The target is heat shock protein Hsp15 from Alphaproteobacteria.

Target sequence: MDKLRLDKWLWQARFFKTRTLAAKQVSGGQMRVNGDRVAKPAFGVSIDDVLTFVQGRQVRVIRIAALGTRRGPASEAQGLYEDLSPSERAAPAPERVGERPTKKDRRALDALRGD

Starting binder sequence: SEEDIEEFIEEVDDELEEILEDDDAWDKYIEAMKAGDEKVREVLKEFGIDDEFAEKVLKMVKLMRAEEEEQ

The two are predicted to dock like this:
């Protein structure tokens, strides 16, 4: 399965303005891949991996749709992922109201809250 | 201006990424940033980056640190 370094992918997808900053953010230890904390910028990610991290004051839950080959314009970058992030008001996790999130979605939410 | 600073940072980082496209070189650079400006300078020299560009990289790193302190 093809893999790309997490720091490079984040930069190509335009979540961070520089690759240096992307690497620093990964090293900061607040990045999760499929629910697991990752602090290695070189960590390999693949299509369908789910990333959970904080960007500014917003929780981001992102599914990788493509690995990309370069840092292109914003429209190209948006095609590299599917945005699964909760709304601004959804920072609190649903507890027992309504339908339960899927296992994958629940892990992403729990990761941001810190188990 | 803030736009000029942002363009400088992005341009320097882009060029550095091309020069350090080797994963081991890039990782040494990232680890050097945690250790300080002297280590960054040493790593850049190890990879043959001339003094003029190395100073641009260090300026970029300094500007990025200033943004962190505002938070």
């Amino acid at each position: 399965m093809d893999k790309l370094r997490l720091d490079k992918w984040l930069w190509q997808a335009r979540f961070f303005k520089t690759r240096t900053l992307a690497a620093k953010q990964v090293s900061g230890g607040q990045m999760r891949v499929n629910g697991d904390r990752v602090a290695k910028p070189a960590f390999g990610v693949s299509i369908d991996d789910v990333l959970t991290f904080v960007q500014g004051r917003q929780v981001r839950v992102i599914r990788i749709a493509a690995l990309g080959t370069r840092r292109g314009p914003a429209s190209e970058a948006q095609g590299l992922y599917e945005d699964l992030s909760p709304s601004e008001r959804a920072a609190p996790a649903p507890e027992r109201v309504g339908e339960r999130p899927t296992k994958k979605d629940r892990r992403a939410l729990d990761a941001l809250r810190g188990d | 201006s803030e736009e000029d600073i942002e363009e400088f940072i992005e341009e320097v980082d882009d060029e550095l990424e091309e020069i350090l496209e080797d994963d081991d070189a890039w990782d040494k650079y990232i680890e050097a940033m945690k250790a300080g400006d002297e280590k960054v300078r040493e790593v850049l020299k190890e990879f043959g980056i001339d003094d003029e560009f190395a100073e641009k990289v260090l300026k970029m790193v300094k500007l990025m640190r200033a943004e962190e302190e505002e938070q």

All structures and binding effects described here are computed predictions, not experimental measurements.

## Step 1: Asp13Glu

In the starting binder, which is the first reference, Asp13 rests against target Thr18 and hydrogen-bonds to Thr20 and the backbone of Arg19 and Thr20. The Asp13Glu variant is predicted to lose much affinity. Glutamate keeps these contacts, but binder Glu17 stops packing against Arg19, suggesting that the longer side chain disturbs the local fit.

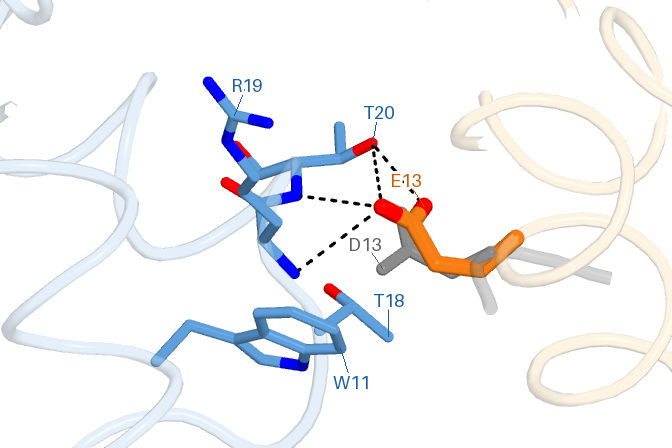
Asp13Glu beside target Trp11, Thr18, Arg19 and Thr20, with the old side chain gray, the new one orange and target residues blue. These views use one predicted model apiece and draw its polar contacts as dashes; some don't hold up in repeat predictions, and the text doesn't count them.

## Step 2: Tyr29His

Tyr29, in binder helix 2, packs against and hydrogen-bonds to target Thr20. The model reports greatly impaired binding for Tyr29His. Histidine makes no lasting target contact, probably because it lacks tyrosine's reach.

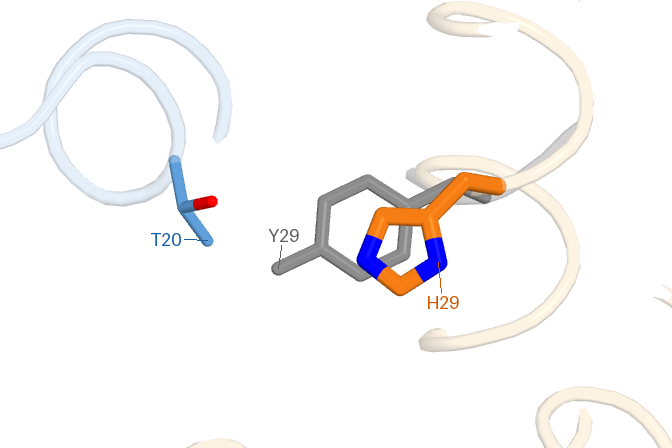
Tyr29His with target Thr20.

## Step 3: Met60Asn

Met60, in binder helix 4, grazes target Thr20. Met60Asn is expected to bind less well than the reference. Asparagine loses this contact, although binder Met64 gains one with target Thr18. A nonpolar side chain may better complete the packing around Thr20.

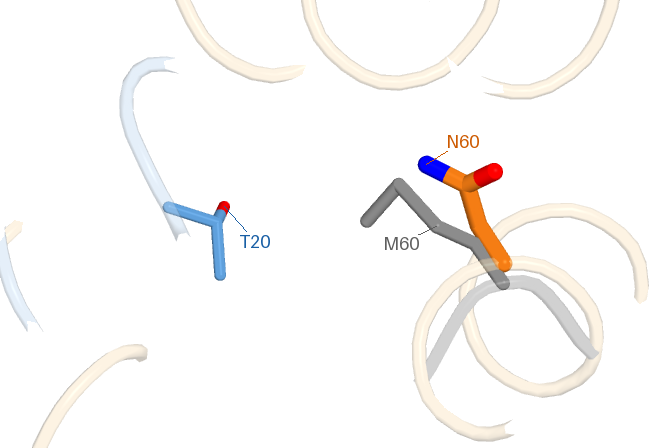
Met60Asn with target Thr20.

## Step 4: Glu17Gln

Glu17, in binder helix 1, forms salt bridges with target Lys8 and Arg19 and lies against Trp11 and Arg19. The predicted interaction benefits from Glu17Gln, and this variant becomes the reference. Glutamine keeps the packing and trades the salt bridges for a hydrogen bond to Arg19. A neutral amide may be cheaper to shield from water beside Trp11.

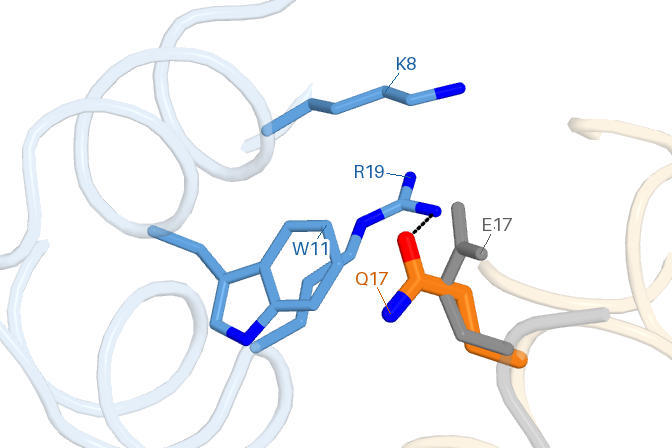
Glu17Gln with target Lys8, Trp11 and Arg19.

## Step 5: Glu10Asp/Asp23Arg/Ile30Met

Binder Glu10, Asp23 and Ile30 contact target Lys17, Arg5 and Ala23, respectively. The triple variant suffers a large loss of predicted affinity. Asp10 only brushes the target, Arg23 makes no steady contact, and Met30 reaches Thr20 as well as Ala23. Binder Tyr29 loses its hold on Thr20, while Asp14 and Glu21 gain contacts. Tyr29's disengagement or repulsion by Arg5 could contribute, but no substitution is isolated.

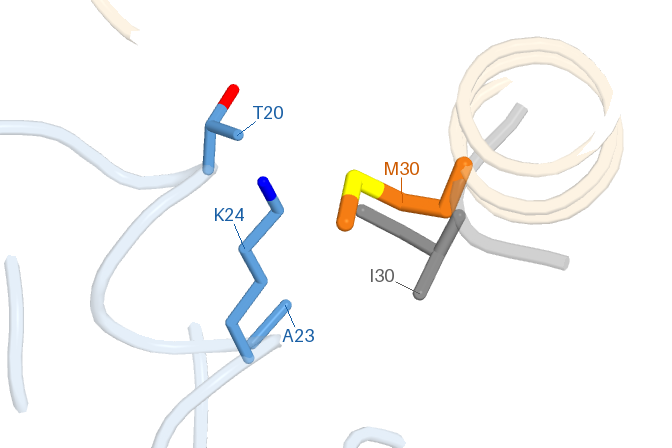
Ile30Met with target Thr20, Ala23 and Lys24.

## Step 6: Asp14Asn/Gln17Met/Ala35Lys

Binder Asp14 skims target Trp11, Gln17 engages Trp11 and Arg19, and Ala35 has no stable target contact. Modelled binding is strongly impaired. Met17 retains the packing but lacks the hydrogen bond to Arg19. This is a plausible cause, since contacts at the other two positions are unchanged.

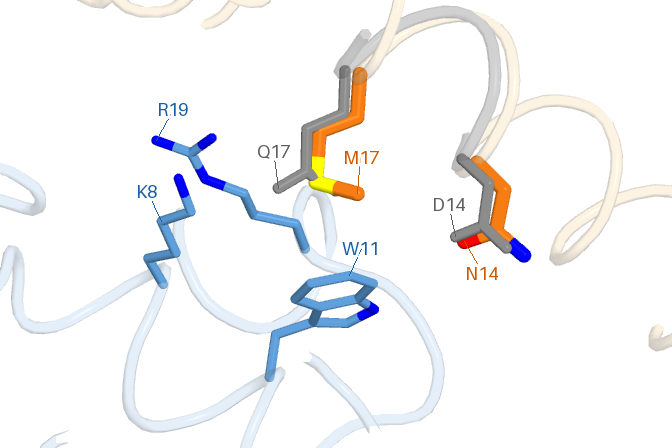
Gln17Met and Asp14Asn with target Lys8, Trp11 and Arg19.

## Step 7: Glu6Asp/Asp13Ala/Met60Asn

Binder Glu6 pairs with target Lys17, Asp13 hydrogen-bonds to Arg19 and Thr20, and Met60 lightly contacts Thr20. The variant is predicted to be far inferior to the reference. The model cannot place it reliably on the target. Alanine cannot make Asp13's side-chain hydrogen bonds, a likely factor, though Met60Asn is also unfavorable alone.

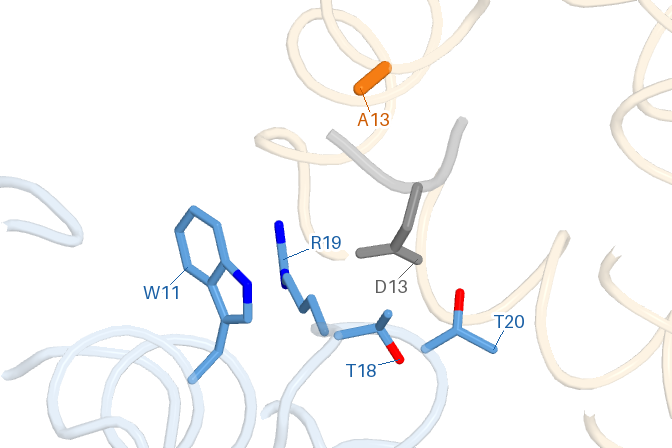
Asp13Ala, overlaid on the reference pose, with target Trp11, Thr18, Arg19 and Thr20.

## Step 8: Gln17Asp/Trp26Phe/Glu67Asn

Binder Gln17 contacts target Trp11 and Arg19, and Glu67 pairs with Lys17. Trp26 hydrogen-bonds to target Asp7 and lies against Arg19 and Thr20. The computed interaction suffers heavily. Asp17 forms a salt bridge with Arg19 but leaves Trp11, and Asn67 loses Lys17. Phe26 packs against Arg19 and Ala23 but has no ring nitrogen to bond with Asp7. Any of these losses may matter.

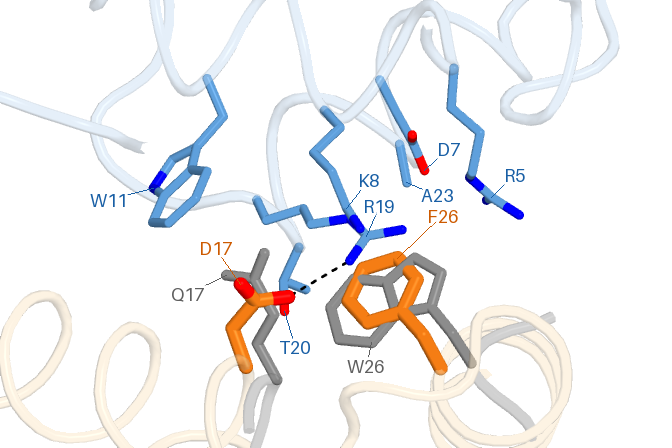
Trp26Phe and Gln17Asp with target Arg5, Asp7, Lys8, Trp11, Arg19, Thr20 and Ala23.

## Step 9: Ile30Val/Lys34Met/Val40Ile

In binder helix 2, Ile30 sits against target Ala23 and Lys34 grazes Ser27, while Val40 in helix 3 has no steady target contact. The variant gains predicted affinity and becomes the reference, retaining Glu17Gln. Val30 keeps Ala23, Ile40 stays off the target, and Met34 packs against Lys24 and Ser27. Methionine may help by adding nonpolar contact and removing a positive charge near Lys24, but the substitutions are not tested separately.

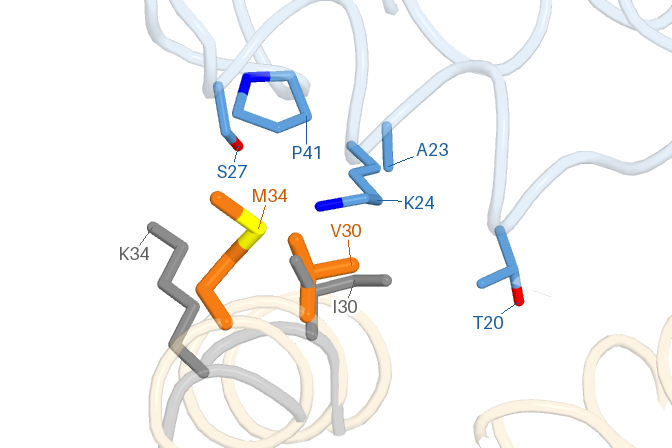
Ile30Val and Lys34Met with target Thr20, Ala23, Lys24, Ser27 and Pro41.

## Step 10: Lys62Ser

Lys62, in binder helix 4, makes no lasting target contact. The model reports essentially unaltered binding for Lys62Ser, and the reference stands. Serine also stays clear of the target, which probably explains the tolerance.

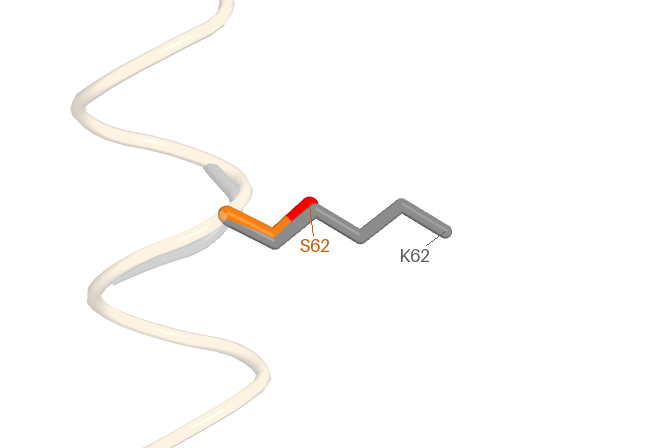
Lys62Ser, with the old binder overlaid on the new pose and no target residue close enough to draw.

## Step 11: Gln17Leu

Binder Gln17 packs against target Trp11 and Arg19 and hydrogen-bonds to the latter. Gln17Leu is expected to bind far less well than the reference. Leucine preserves the packing but not the hydrogen bond, as methionine does in step 6. Nonpolar contact alone appears insufficient here.

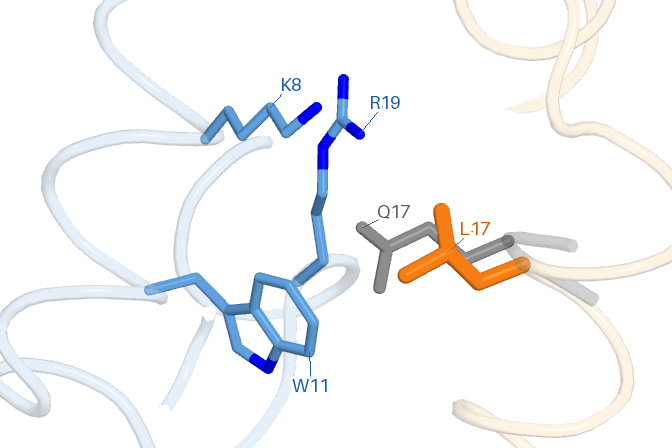
Gln17Leu with target Lys8, Trp11 and Arg19.

## Step 12: Asp13Tyr/Gln17Phe/Glu68Trp

Binder Asp13 and Gln17 hydrogen-bond to the target's Arg19–Thr20 segment, and Glu68 forms a salt bridge with Lys24. The predicted interaction deteriorates sharply. No reliable bound arrangement emerges. The aromatic rings probably crowd the interface and remove polar pairings, though their separate effects are unknown.

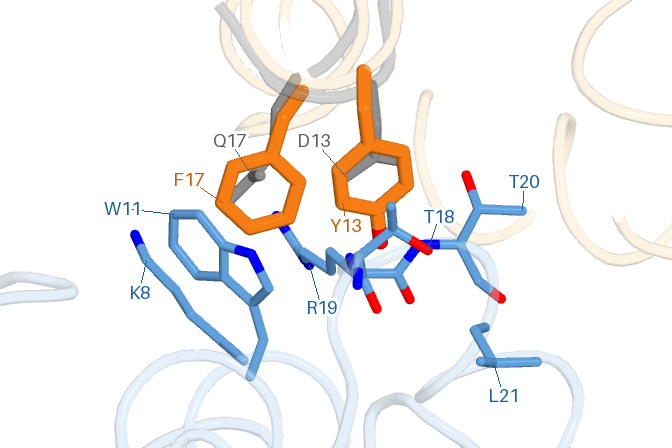
Asp13Tyr and Gln17Phe, overlaid on the reference pose, with target Lys8, Trp11, Thr18, Arg19, Thr20 and Leu21.

## Step 13: Asp27Glu

Asp27, in binder helix 2, forms a salt bridge with target Arg5. The Asp27Glu variant loses predicted affinity. The bridge persists and binder Asp13 gains packing against Arg19, so the contacts do not explain the decline.

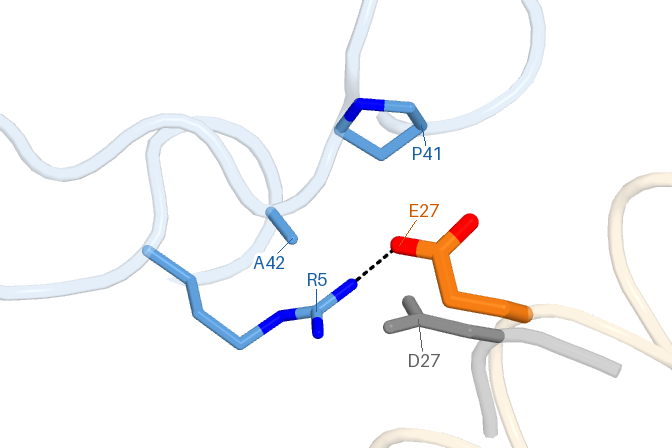
Asp27Glu with target Arg5, Pro41 and Ala42.

## Step 14: Ile9Pro/Ala35Lys/Glu70Ala

Binder Ile9 brushes target Thr18, while Ala35 and Glu70 have no stable target contact. Modelled binding is about the same, and the substitutions are not kept. The new residues remain equally peripheral, though binder Asp13 gains packing against Arg19 and Glu68 a hydrogen bond to target Gln25. Proline usually destabilizes helices, so its apparent tolerance deserves caution.

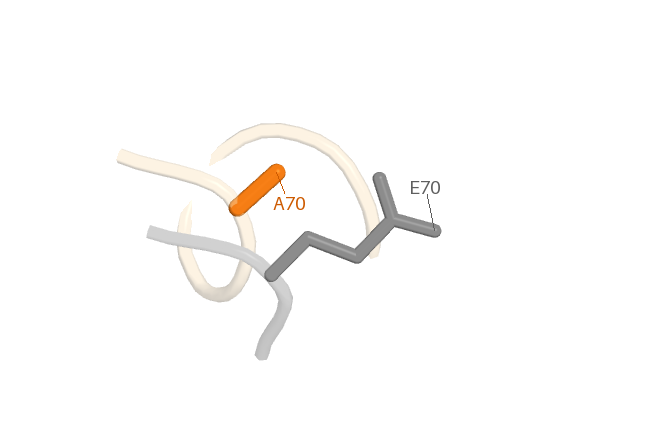
Glu70Ala, with no target residue close enough to draw.

## Step 15: Glu55Asp

Glu55, in binder helix 4, does not steadily contact the target. Glu55Asp leaves predicted binding on par with the reference and is not kept. Aspartate preserves the charge and also lies outside the interface, presumably leaving it undisturbed.

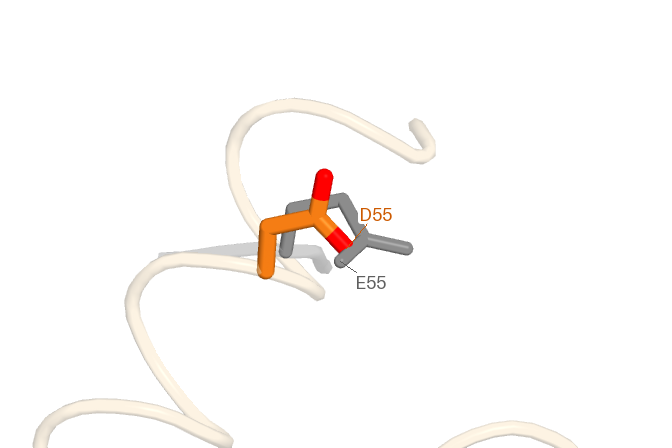
Glu55Asp, with no target residue close enough to draw.

## Step 16: Asp13Glu/Asp14Glu/Asp23Glu

Binder Asp13 engages target Thr18, Arg19 and Thr20, Asp14 skims Trp11, and Asp23 rests against Arg5. The computed interaction suffers greatly. Glu13 keeps the hydrogen bonds and Glu23 keeps Arg5, but Glu14 leaves Trp11 and binder Met34 loses target Ser27. Given step 1, the extra length at position 13 could suffice to explain the result.

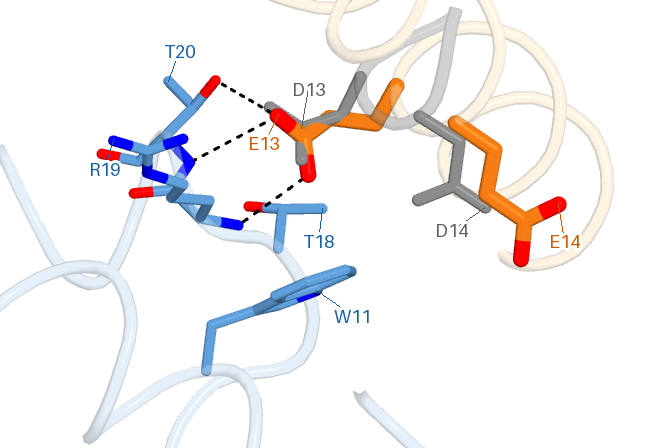
Asp13Glu and Asp14Glu with target Trp11, Thr18, Arg19 and Thr20.

## Step 17: Asp13Leu

Asp13, in binder helix 1, hydrogen-bonds to target Thr20 and the adjacent backbone. The Asp13Leu variant loses much of its predicted affinity. The model finds no dependable placement for it. Leucine has a similar branched shape but cannot accept hydrogen bonds, suggesting that the site needs polarity as well as fit.

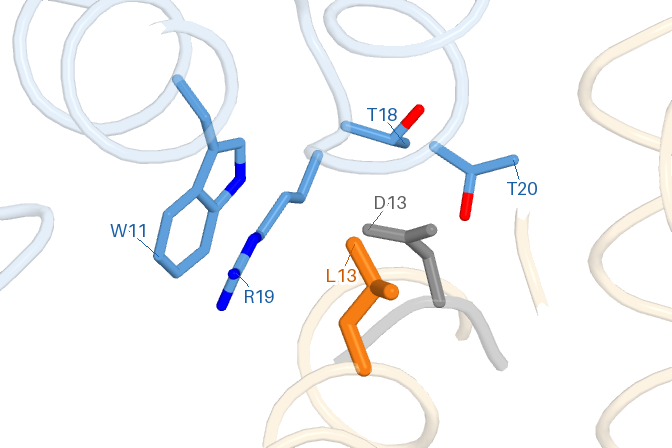
Asp13Leu, with target Trp11, Thr18, Arg19 and Thr20.

## Final design and target preferences

The best design is the step 9 variant, Glu17Gln/Ile30Val/Lys34Met/Val40Ile. It is predicted to bind far better than the starting binder, with a confidently modelled interface.

Final binder sequence: SEEDIEEFIEEVDDELQEILEDDDAWDKYVEAMMAGDEKIREVLKEFGIDDEFAEKVLKMVKLMRAEEEEQ

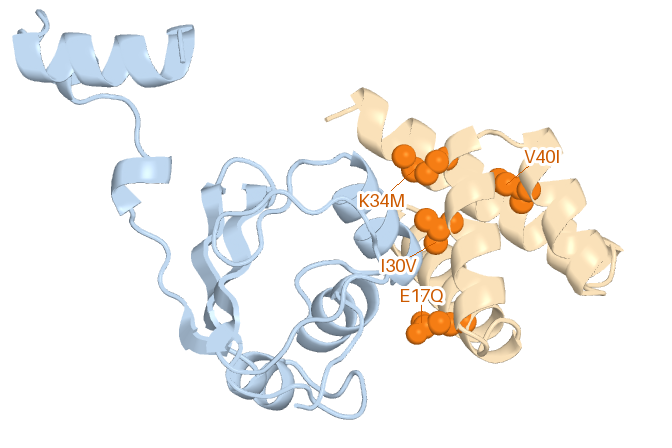
The final complex, with the target pale blue, the binder pale orange and side chains that differ from the start as orange spheres.

The predictions favor a binder built around target Arg19 and Thr20. Position 13 calls for aspartate, a short hydrogen-bond acceptor, since every variant replacing it fares much worse. Position 17 favors neutral, polar glutamine, which both packs against Trp11 and hydrogen-bonds to Arg19. Tyrosine at 29 and methionine at 60 suit Thr20, while Trp26 bonds to target Asp7, although it is never varied alone.

Around this center, the favored design places nonpolar Val30, Met33, Met34 and Met64 along the target helix from Thr20 to Ser27. Its acidic Asp27, Glu67 and Glu68 pair with target Arg5, Lys17 and Lys24, respectively. Positions 55 and 62, outside the interface, tolerate the substitutions tried. The predictions argue against lengthening Asp13 or Asp27, shortening Tyr29, making position 60 small and polar, or replacing the hydrogen-bonding side chains at 13 and 17 with nonpolar ones.